# Minibinder variants against the UPF0102 protein FCK90_01675

The target is the Micrococcaceae UPF0102 protein FCK90_01675, possibly one domain of it: MNISQRSPAAGRPNPRQVLGEAGERLAAEYLERRGARILASNWRAAPSRHGVGGELDLVALIGHRIVAVEVKTRSGSGFGHPLEAITASKLRRLHLLLAAWAREQGETGRERRVDAVAVTVTPKGGGELIVRIQHRPGLG

The starting design is a 78-residue minibinder: KRLRVIVEELDEEEPEEVSEVFEKAMELFEDEDADEEEKKRRAKKILEEMEKFSKFARLAVIVAFLIVRIELEEEEEQ

Predicted structure:
Amino acid sequence: MNISQRSPAAGRPNPRQVLGEAGERLAAEYLERRGARILASNWRAAPSRHGVGGELDLVALIGHRIVAVEVKTRSGSGFGHPLEAITASKLRRLHLLLAAWAREQGETGRERRVDAVAVTVTPKGGGELIVRIQHRPGLG
Amino acid sequence: KRLRVIVEELDEEEPEEVSEVFEKAMELFEDEDADEEEKKRRAKKILEEMEKFSKFARLAVIVAFLIVRIELEEEEEQ
Repeated sequence: MNISQRSPAAGRPNPRQVLGEAGERLAAEYLERRGARILASNWRAAPSRHGVGGELDLVALIGHRIVAVEVKTRSGSGFGHPLEAITASKLRRLHLLLAAWAREQGETGRERRVDAVAVTVTPKGGGELIVRIQHRPGLG
Repeated sequence: KRLRVIVEELDEEEPEEVSEVFEKAMELFEDEDADEEEKKRRAKKILEEMEKFSKFARLAVIVAFLIVRIELEEEEEQ
């Protein structure tokens, strides 16, 4: 899929960025409906301060765990677009980022976990579209 | 197009009114004949209808609309 990264017009957000933000908010609402508490969204580490660079989409309290939730929002045909697996390298980075966040917040004593949430819009035949939310706890 | 929002782990589905609002949004987006003032009026009415939905349902409509819009724009560029 080749989504333009250019701004469509001066002063306008990238449409993919807007979609990503909407998907993250939807994932956050989904998690809250399940009893999670959202602790942070779009948290960026500063490499000089945290020793690692990158961003966490969501940080949530789920049960007794502090959980980094990676959110993927996209069209899912259900047949030609399998959910993208998070690489081992990305997973390690997410764990490092979550540890940095926990240290900054004074939460180092809690169990930590990395999850994914997929938000997909899938055609279902008969002109119907399905918005589907899938939570994958404990990616490793 | 009709929109269903399924929360699989809770076996929940949003009300039929969500699909109706999504259809209105798509019709507005695809209407090449309406002038800007009519489009603004219709968009405001759609947003007002969405005020009675949960935040979750409103976000689901927005996500669905954006995905369809982006896919249509990408197809035109190819």

The site has two parts. The binder's N-terminal strand pairs with the target strand around L129 and V131, and the following loop reaches target Y30, R33 and R34. The binder's third helix lies along the target helix from P15 to R33, also touching target S75 and V121.

All structures here are computed, so every effect on binding is a prediction, not a measurement. Mutations are in the binder. Each variant is made from and compared with the current lead, initially the starting design, and is carried forward only where stated.

## F56K + L66R

With F56K + L66R, the modelled interaction gets much weaker. In the current lead, binder F56 rests against target L26, E29, Y30, R33 and I133, and binder L66 covers target V18 and L19. The variant cannot be placed reliably on the target. Both mutations put positive charge on largely nonpolar surface, which plausibly explains the result.

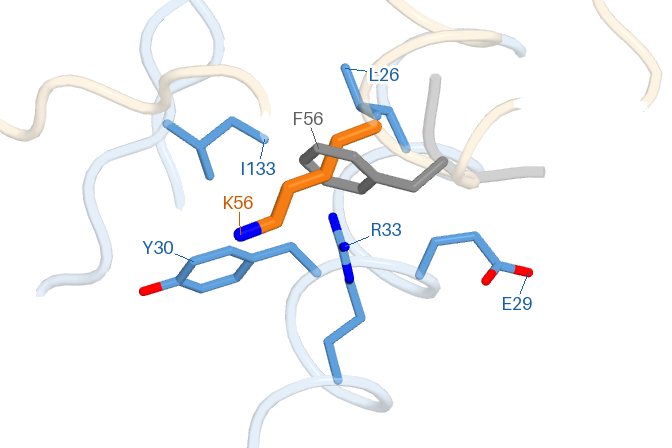
F56K near target L26, Y30 and R33, with the variant laid onto the earlier pose (old side chain gray, new orange, target residues blue). The close-ups each come from a single predicted structure, whose polar contacts are dashed; only those that persist from model to model count as bonds in the text.

## L66A + I70L

L66A + I70L ranks lower than the current lead. Binder A66 still touches target V18 and L19, and L70 keeps the contacts of I70 with target P15, R16 and L19. Binder I62, R69 and E73 pick up contacts, while V63 loses target L26. Alanine covers less surface than leucine, so a poorer helix fit is a reasonable inference, though either mutation could contribute.

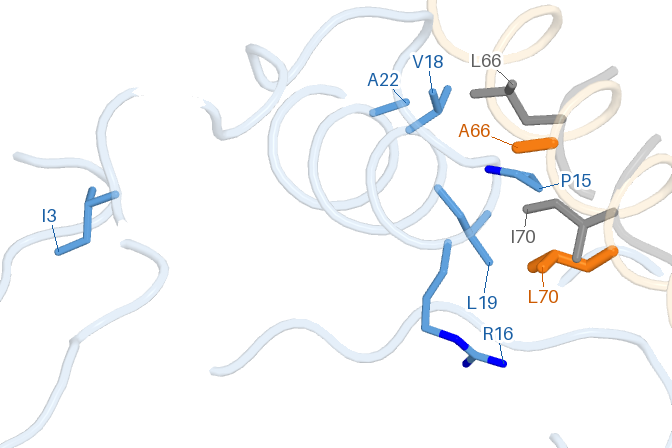
I70L and L66A beside target P15, R16, V18 and L19.

## L3I + E9W

The L3I + E9W variant is inferior by the score. Binder L3 touches both L129 and V131 of the target, whereas I3 reaches only L129, and the neighbouring R2 loses its backbone hydrogen bond to target G127. Binder W9 lies against target Y30 but gives up the glutamate's hydrogen bond to that residue and its salt bridge with R34. Both ends of the strand appear less well anchored.

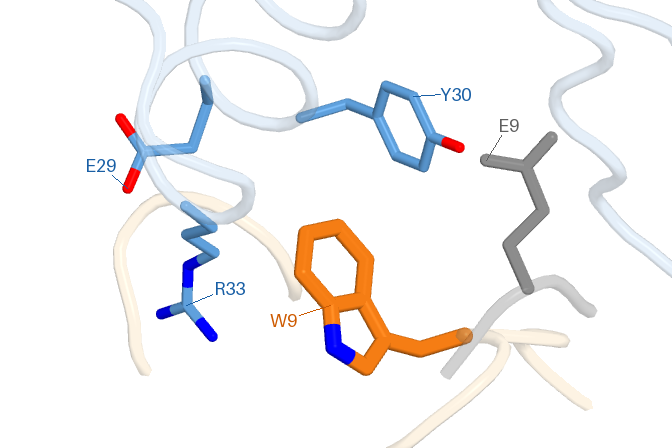
E9W near target E29, Y30 and R33, with the old binder laid onto the new pose.

## E9W + I70D

E9W + I70D ranks far lower. This time binder W9 hydrogen-bonds to target Y30 and touches R34, though it cannot form the salt bridge. Binder I70 sits against target P15, R16 and L19, but the short, charged D70 only grazes P15 and L19. The nearby salt bridge from binder E74 to target R16 also disappears. Uncovering this nonpolar patch probably adds to any cost of the tryptophan.

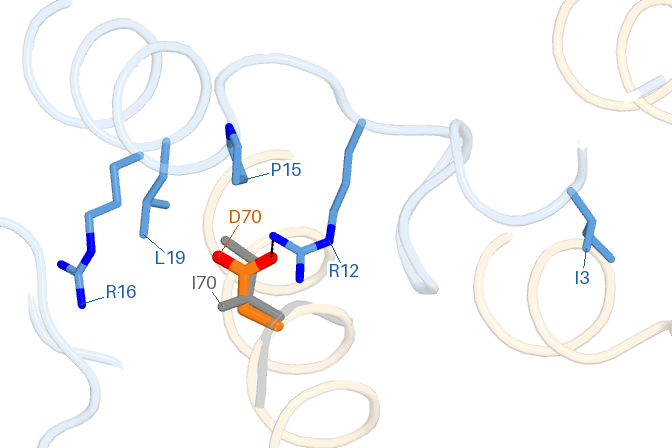
I70D facing target P15, R16 and L19.

## R4D + F22Y + L59R

Combining R4D + F22Y + L59R makes the modelled interaction much weaker. No dependable binding pose emerges, so only the old contacts offer clues. Binder R4 forms a salt bridge with target E128, F22 touches target L129, and L59 lies across target R25, L26 and E29. The variant reverses one charge and makes two hydrophobic side chains more polar, and any of these changes could be responsible.

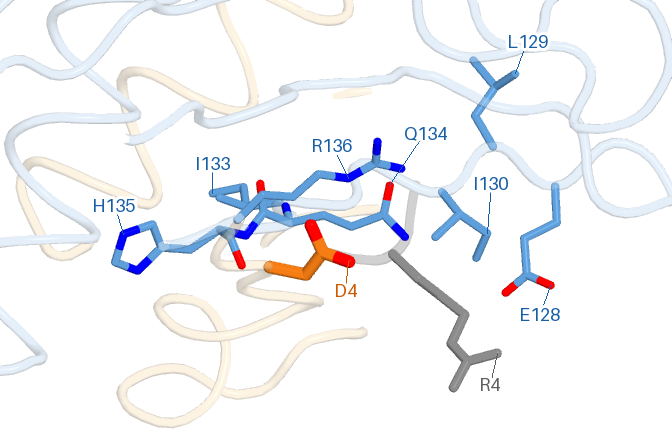
R4D beside target E128, L129 and I130, with the variant laid onto the earlier pose.

## R4E + F56Y

By the score, R4E + F56Y is far inferior. The binder shifts on the target. Its E4 makes no lasting contact, losing the arginine's salt bridge to target E128 and backbone hydrogen bonds to L129 and V131. Binder Y56 keeps most partners of F56 but not target I133. Disrupted strand pairing is a likely cause, although the added hydroxyl may matter too.

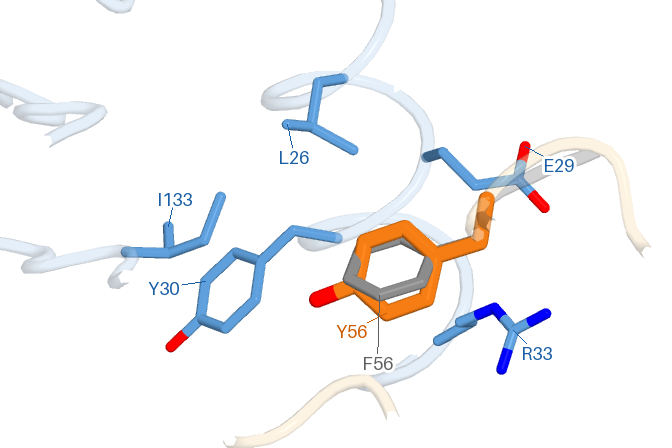
F56Y among target L26, E29, Y30, R33 and I133.

## I6V + E9D + A60V

With I6V + E9D + A60V, the modelled interaction gets stronger. Binder V6 stays on target I130, and its backbone now bonds to I133 as well as V131. The shorter D9 preserves the salt bridge with target R34 but drops the hydrogen bond to Y30. Binder A60 touches only target L26, whereas V60 also reaches V131. Elsewhere, binder E8 gains a salt bridge with target R136, and R4 loses its own with E128.

Longer strand pairing and fuller hydrophobic packing may both help, but their effects cannot be separated. This variant becomes the current lead.

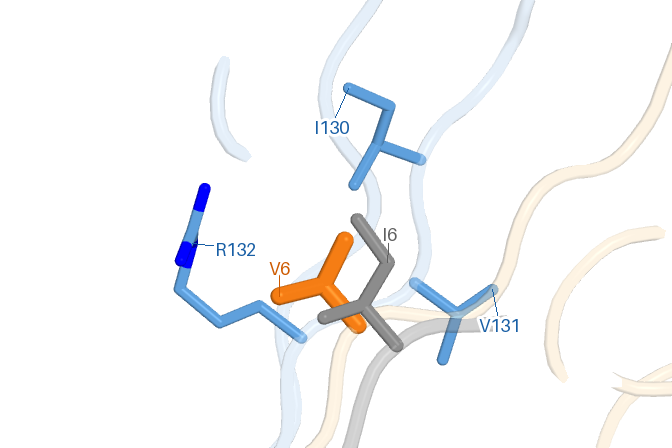
I6V against target I130, V131 and R132.

## V60I + V68S

V60I + V68S ranks higher and becomes the current lead. Binder I60 touches the same target residues as V60, L26 and V131, with one more carbon to fill the space between them. Position 68 only brushes target L129 as either valine or serine. New contacts join binder L3 to target V131, V7 to I133 and L10 to R33. Snugger packing around I60 is a plausible explanation, though the serine may act indirectly.

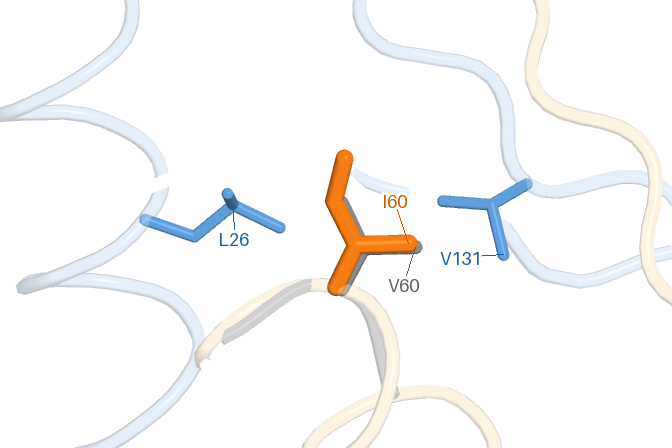
V60I next to target L26 and V131.

## V7F + I60V + E75A

The V7F + I60V + E75A variant is inferior by the score. Binder F7 keeps the valine's partners, target Y30 and I133, and V60 still reaches target L26 and V131. Position 75 has no consistent target contact in either form. Binder R4 regains its salt bridge with target E128, but E8 loses its backbone hydrogen bonds to target Y30 and I133, and L3 loses V131. The ring may crowd the end of the strand while valine fills less space at position 60.

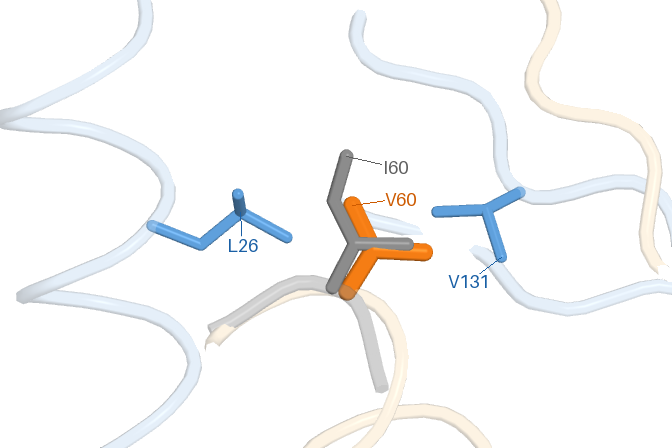
I60V next to target L26 and V131.

## L3Q + I67V

L3Q + I67V weakens the modelled interaction. Binder Q3 leaves target V131 and only skims G127 and L129. The strand slips by two residues: binder R4 and V6 now make the backbone bonds to target G127 and L129 that R2 makes in the current lead. Binder V67 keeps target L19, S75 and V121 but loses R74. The slip suggests that the hydrophobic L3 helps hold the strand in register.

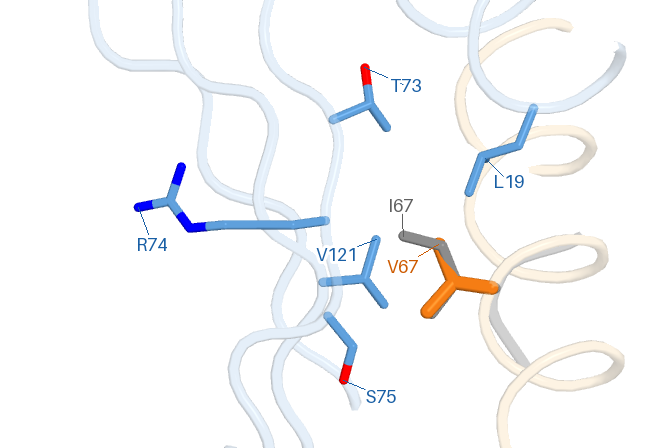
I67V near target L19, R74, S75 and V121.

## L3Q + E14Q + I67V

L3Q + E14Q + I67V ranks far below the current lead. Binder Q3 touches only target G127 instead of L129 and V131, R2 again loses its backbone pairing, and V67 again misses target R74. Neither E14 nor Q14 of the binder engages the target steadily, so the contacts do not explain why this drop exceeds the previous one.

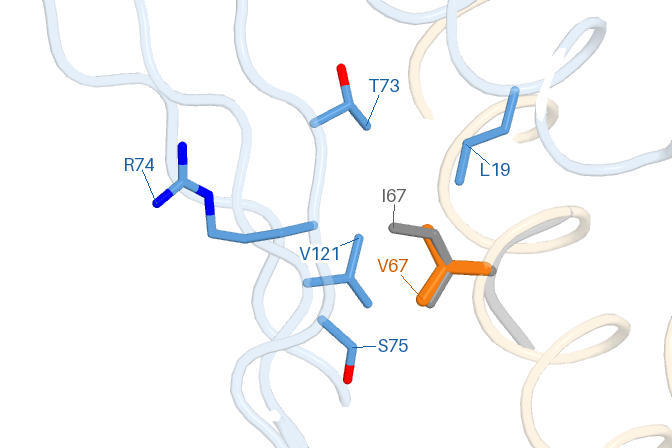
I67V beside target L19, T73, R74, S75 and V121.

## L3Q + V7F

The score finds L3Q + V7F inferior. Binder Q3 trades target L129 and V131 for G127, and the two-residue slip recurs. Binder F7 loses target Y30 and I133 and makes only marginal contact with V131. Since the start of the strand comes unpaired with or without I67V, the glutamine is the likely source of that disruption.

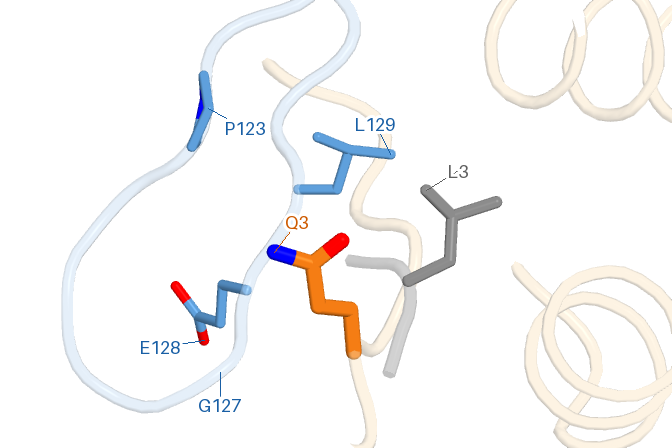
L3Q near target G127, E128 and L129, with the old binder laid onto the new pose.

## V7F + F56L

With V7F + F56L, the modelled interaction gets weaker. Binder F7 has no stable target contact, and L56 keeps target E29 and R33 while losing L26, Y30 and I133. Binder E8 also loses its backbone hydrogen bond to target Y30. In the current lead, V7 and F56 both cover target Y30 and I133, so changing them together appears to open a shared hydrophobic cluster.

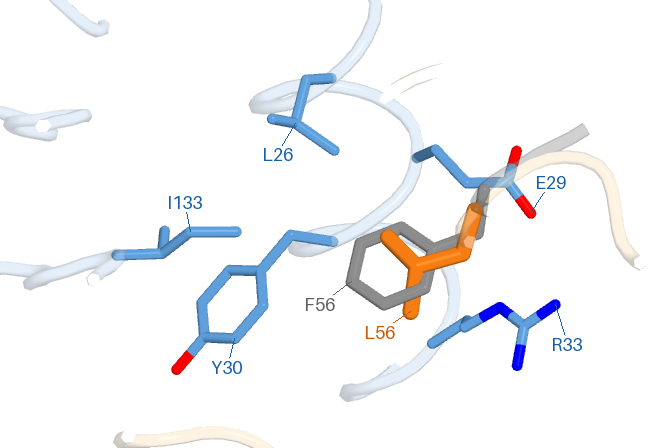
F56L facing target L26, E29, Y30, R33 and I133.

## D9W + K55R + I67F

D9W + K55R + I67F ranks lower. Binder W9 packs against target Y30 and R34 and hydrogen-bonds to Y30, at the expense of the R34 salt bridge. Binder R55 adds a salt bridge to the lysine's contact with target E29. Despite its size, F67 loses target R74 while retaining L19, S75 and V121. The new contacts seem not to offset these losses and those of binder L3 with target V131 and E8 with Y30.

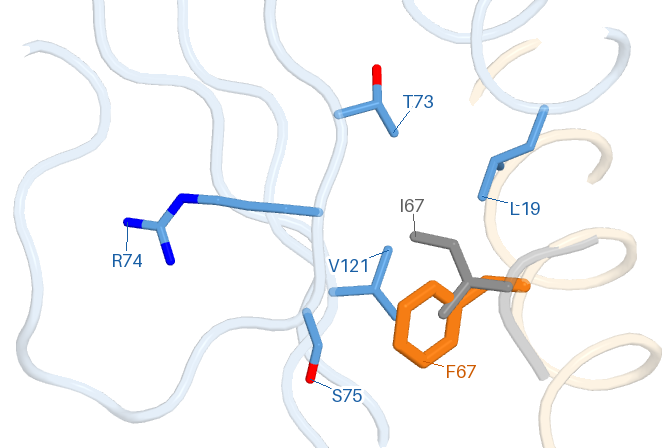
I67F near target L19, R74, S75 and V121.

## R4Y + V63Y

The modelled interaction becomes much weaker with R4Y + V63Y. Binder Y4 preserves the arginine's backbone pairing and contact with target E128, and removes a positive charge near target K124. Binder V63 touches target A22 and L26; Y63 additionally reaches L19, G23, T73, V119 and V121, and hydrogen-bonds to the V119 backbone. Yet binder V6 and E8 both lose their backbone bonds to target I133. The large ring may wedge the partners apart, though R4Y cannot be excluded as a cause.

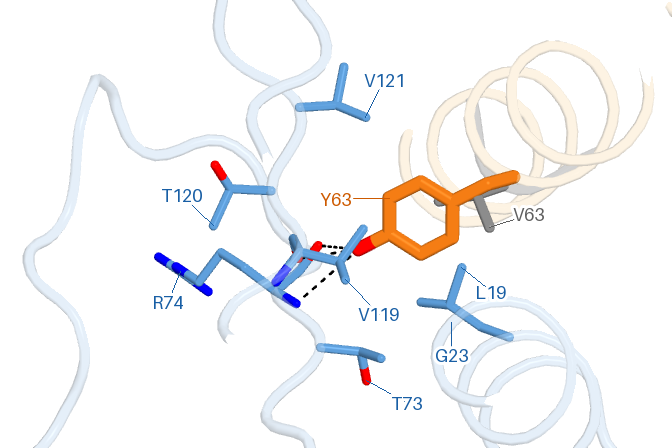
V63Y among target L19, G23, T73, V119 and V121.

## F56L + I67V

F56L + I67V ranks about level with the current lead, which is retained. Binder L56 loses target I133 but here keeps L26, E29, Y30 and R33. Binder V67 loses only target R74. Both positions appear to tolerate a somewhat smaller hydrophobic residue, which points to V7F and L3Q as the costlier mutations in the earlier combinations with F56L and I67V.

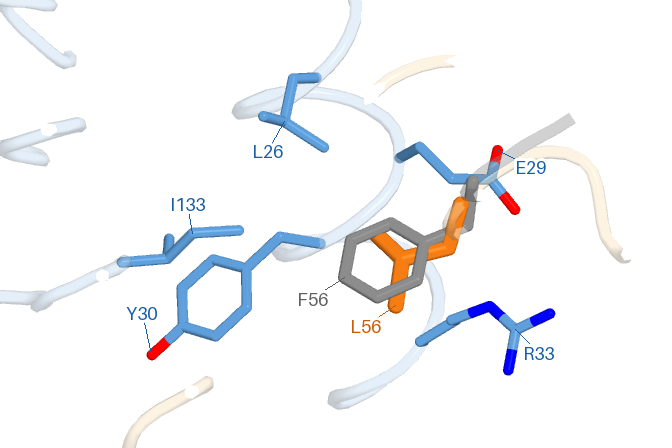
F56L beside target L26, E29, Y30 and R33.

## R4H + A64I + E71Q

R4H + A64I + E71Q is far inferior by the score. Binder H4 keeps the backbone pairing and target E128, and adds I130. Binder A64 only brushes target V121 and V131, while I64 presses on V121. Binder Q71 retains the glutamate's hydrogen bond to target S75. Binder L3 loses target V131 and S54 loses its hydrogen bond to R33. Crowding at position 64 is possible, but these modest changes do not account for so large a drop.

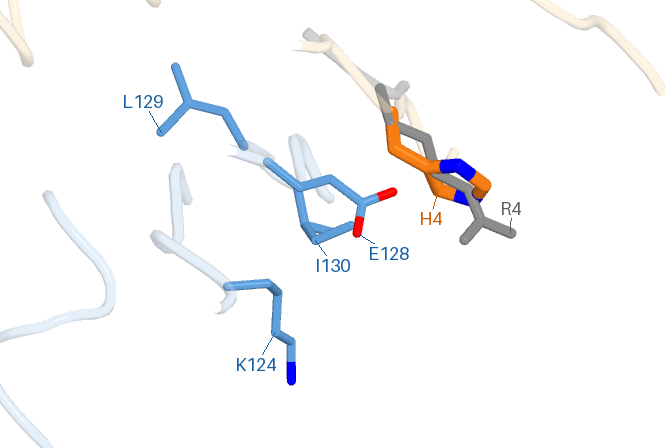
R4H near target K124, E128, L129 and I130.

## K1I + D9N + F56M

K1I + D9N + F56M gives a weaker modelled interaction. Binder I1 touches target E128 and L129, where K1 touches G127. The neutral N9 stays against target R34 without a salt bridge. Binder M56 keeps target E29, Y30 and R33 but loses L26 and I133, and V63 also loses L26. The missing charge pair and poorer coverage of target L26 probably both contribute.

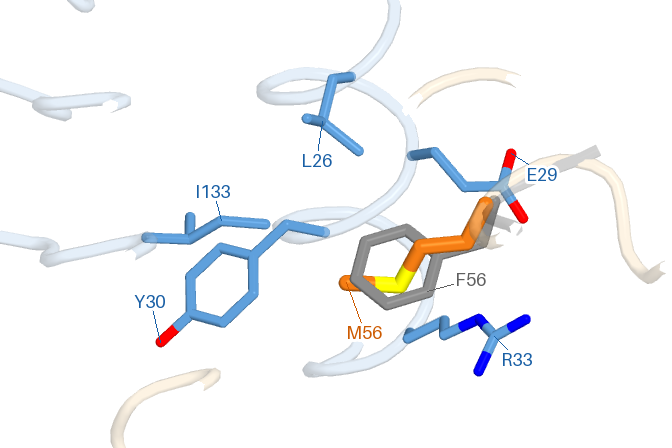
F56M facing target L26, E29, Y30, R33 and I133.

## Final design

The best design carries I6V + E9D + A60I + V68S relative to the start. It ranks far higher than the starting design, and its interface is predicted with confidence.

Its sequence is: KRLRVVVEDLDEEEPEEVSEVFEKAMELFEDEDADEEEKKRRAKKILEEMEKFSKFARLIVIVAFLISRIELEEEEEQ

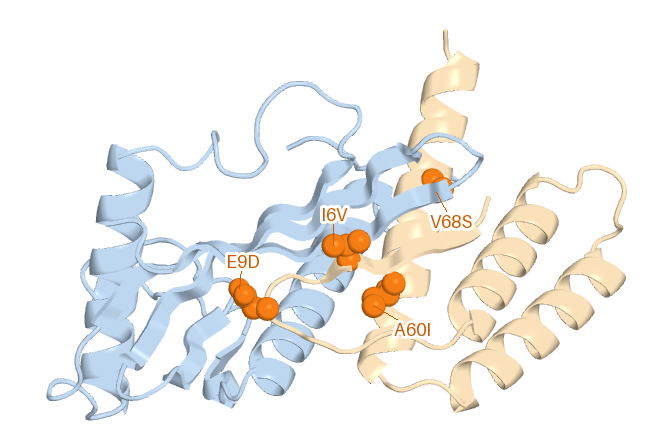
The final complex, with the target pale blue, the binder pale orange and side chains that differ from the start as orange spheres.

## What the target favors

Because every variant combines mutations, preferences at single positions are inferences. The predictions favor a binder strand paired in register from target G127 to I133, with leucine at binder position 3 and valine at 6 and 7. An acidic residue at position 9 suits target R34. Arginine is the safest choice at position 4: every variant replacing it ranks far lower, although its salt bridge with target E128 appears dispensable.

On the binder helix, the predictions favor a continuous hydrophobic face. F56, L59, I60 and V63 surround target L26, with I60 also reaching V131, while L66, I67 and I70 cover target L19 and its neighbours. Leucine at 56 and valine at 67 are tolerated together. At the edges, binder E12, E71 and E74 supply polar partners for target R33, S75 and R16.

The models argue against charges on that hydrophobic face, glutamine at binder position 3, loss of the negative charge at 9, and added bulk at 7, 63 or 64. They favor modest increases in size, as at position 60, that fill space while leaving the strand pairing intact.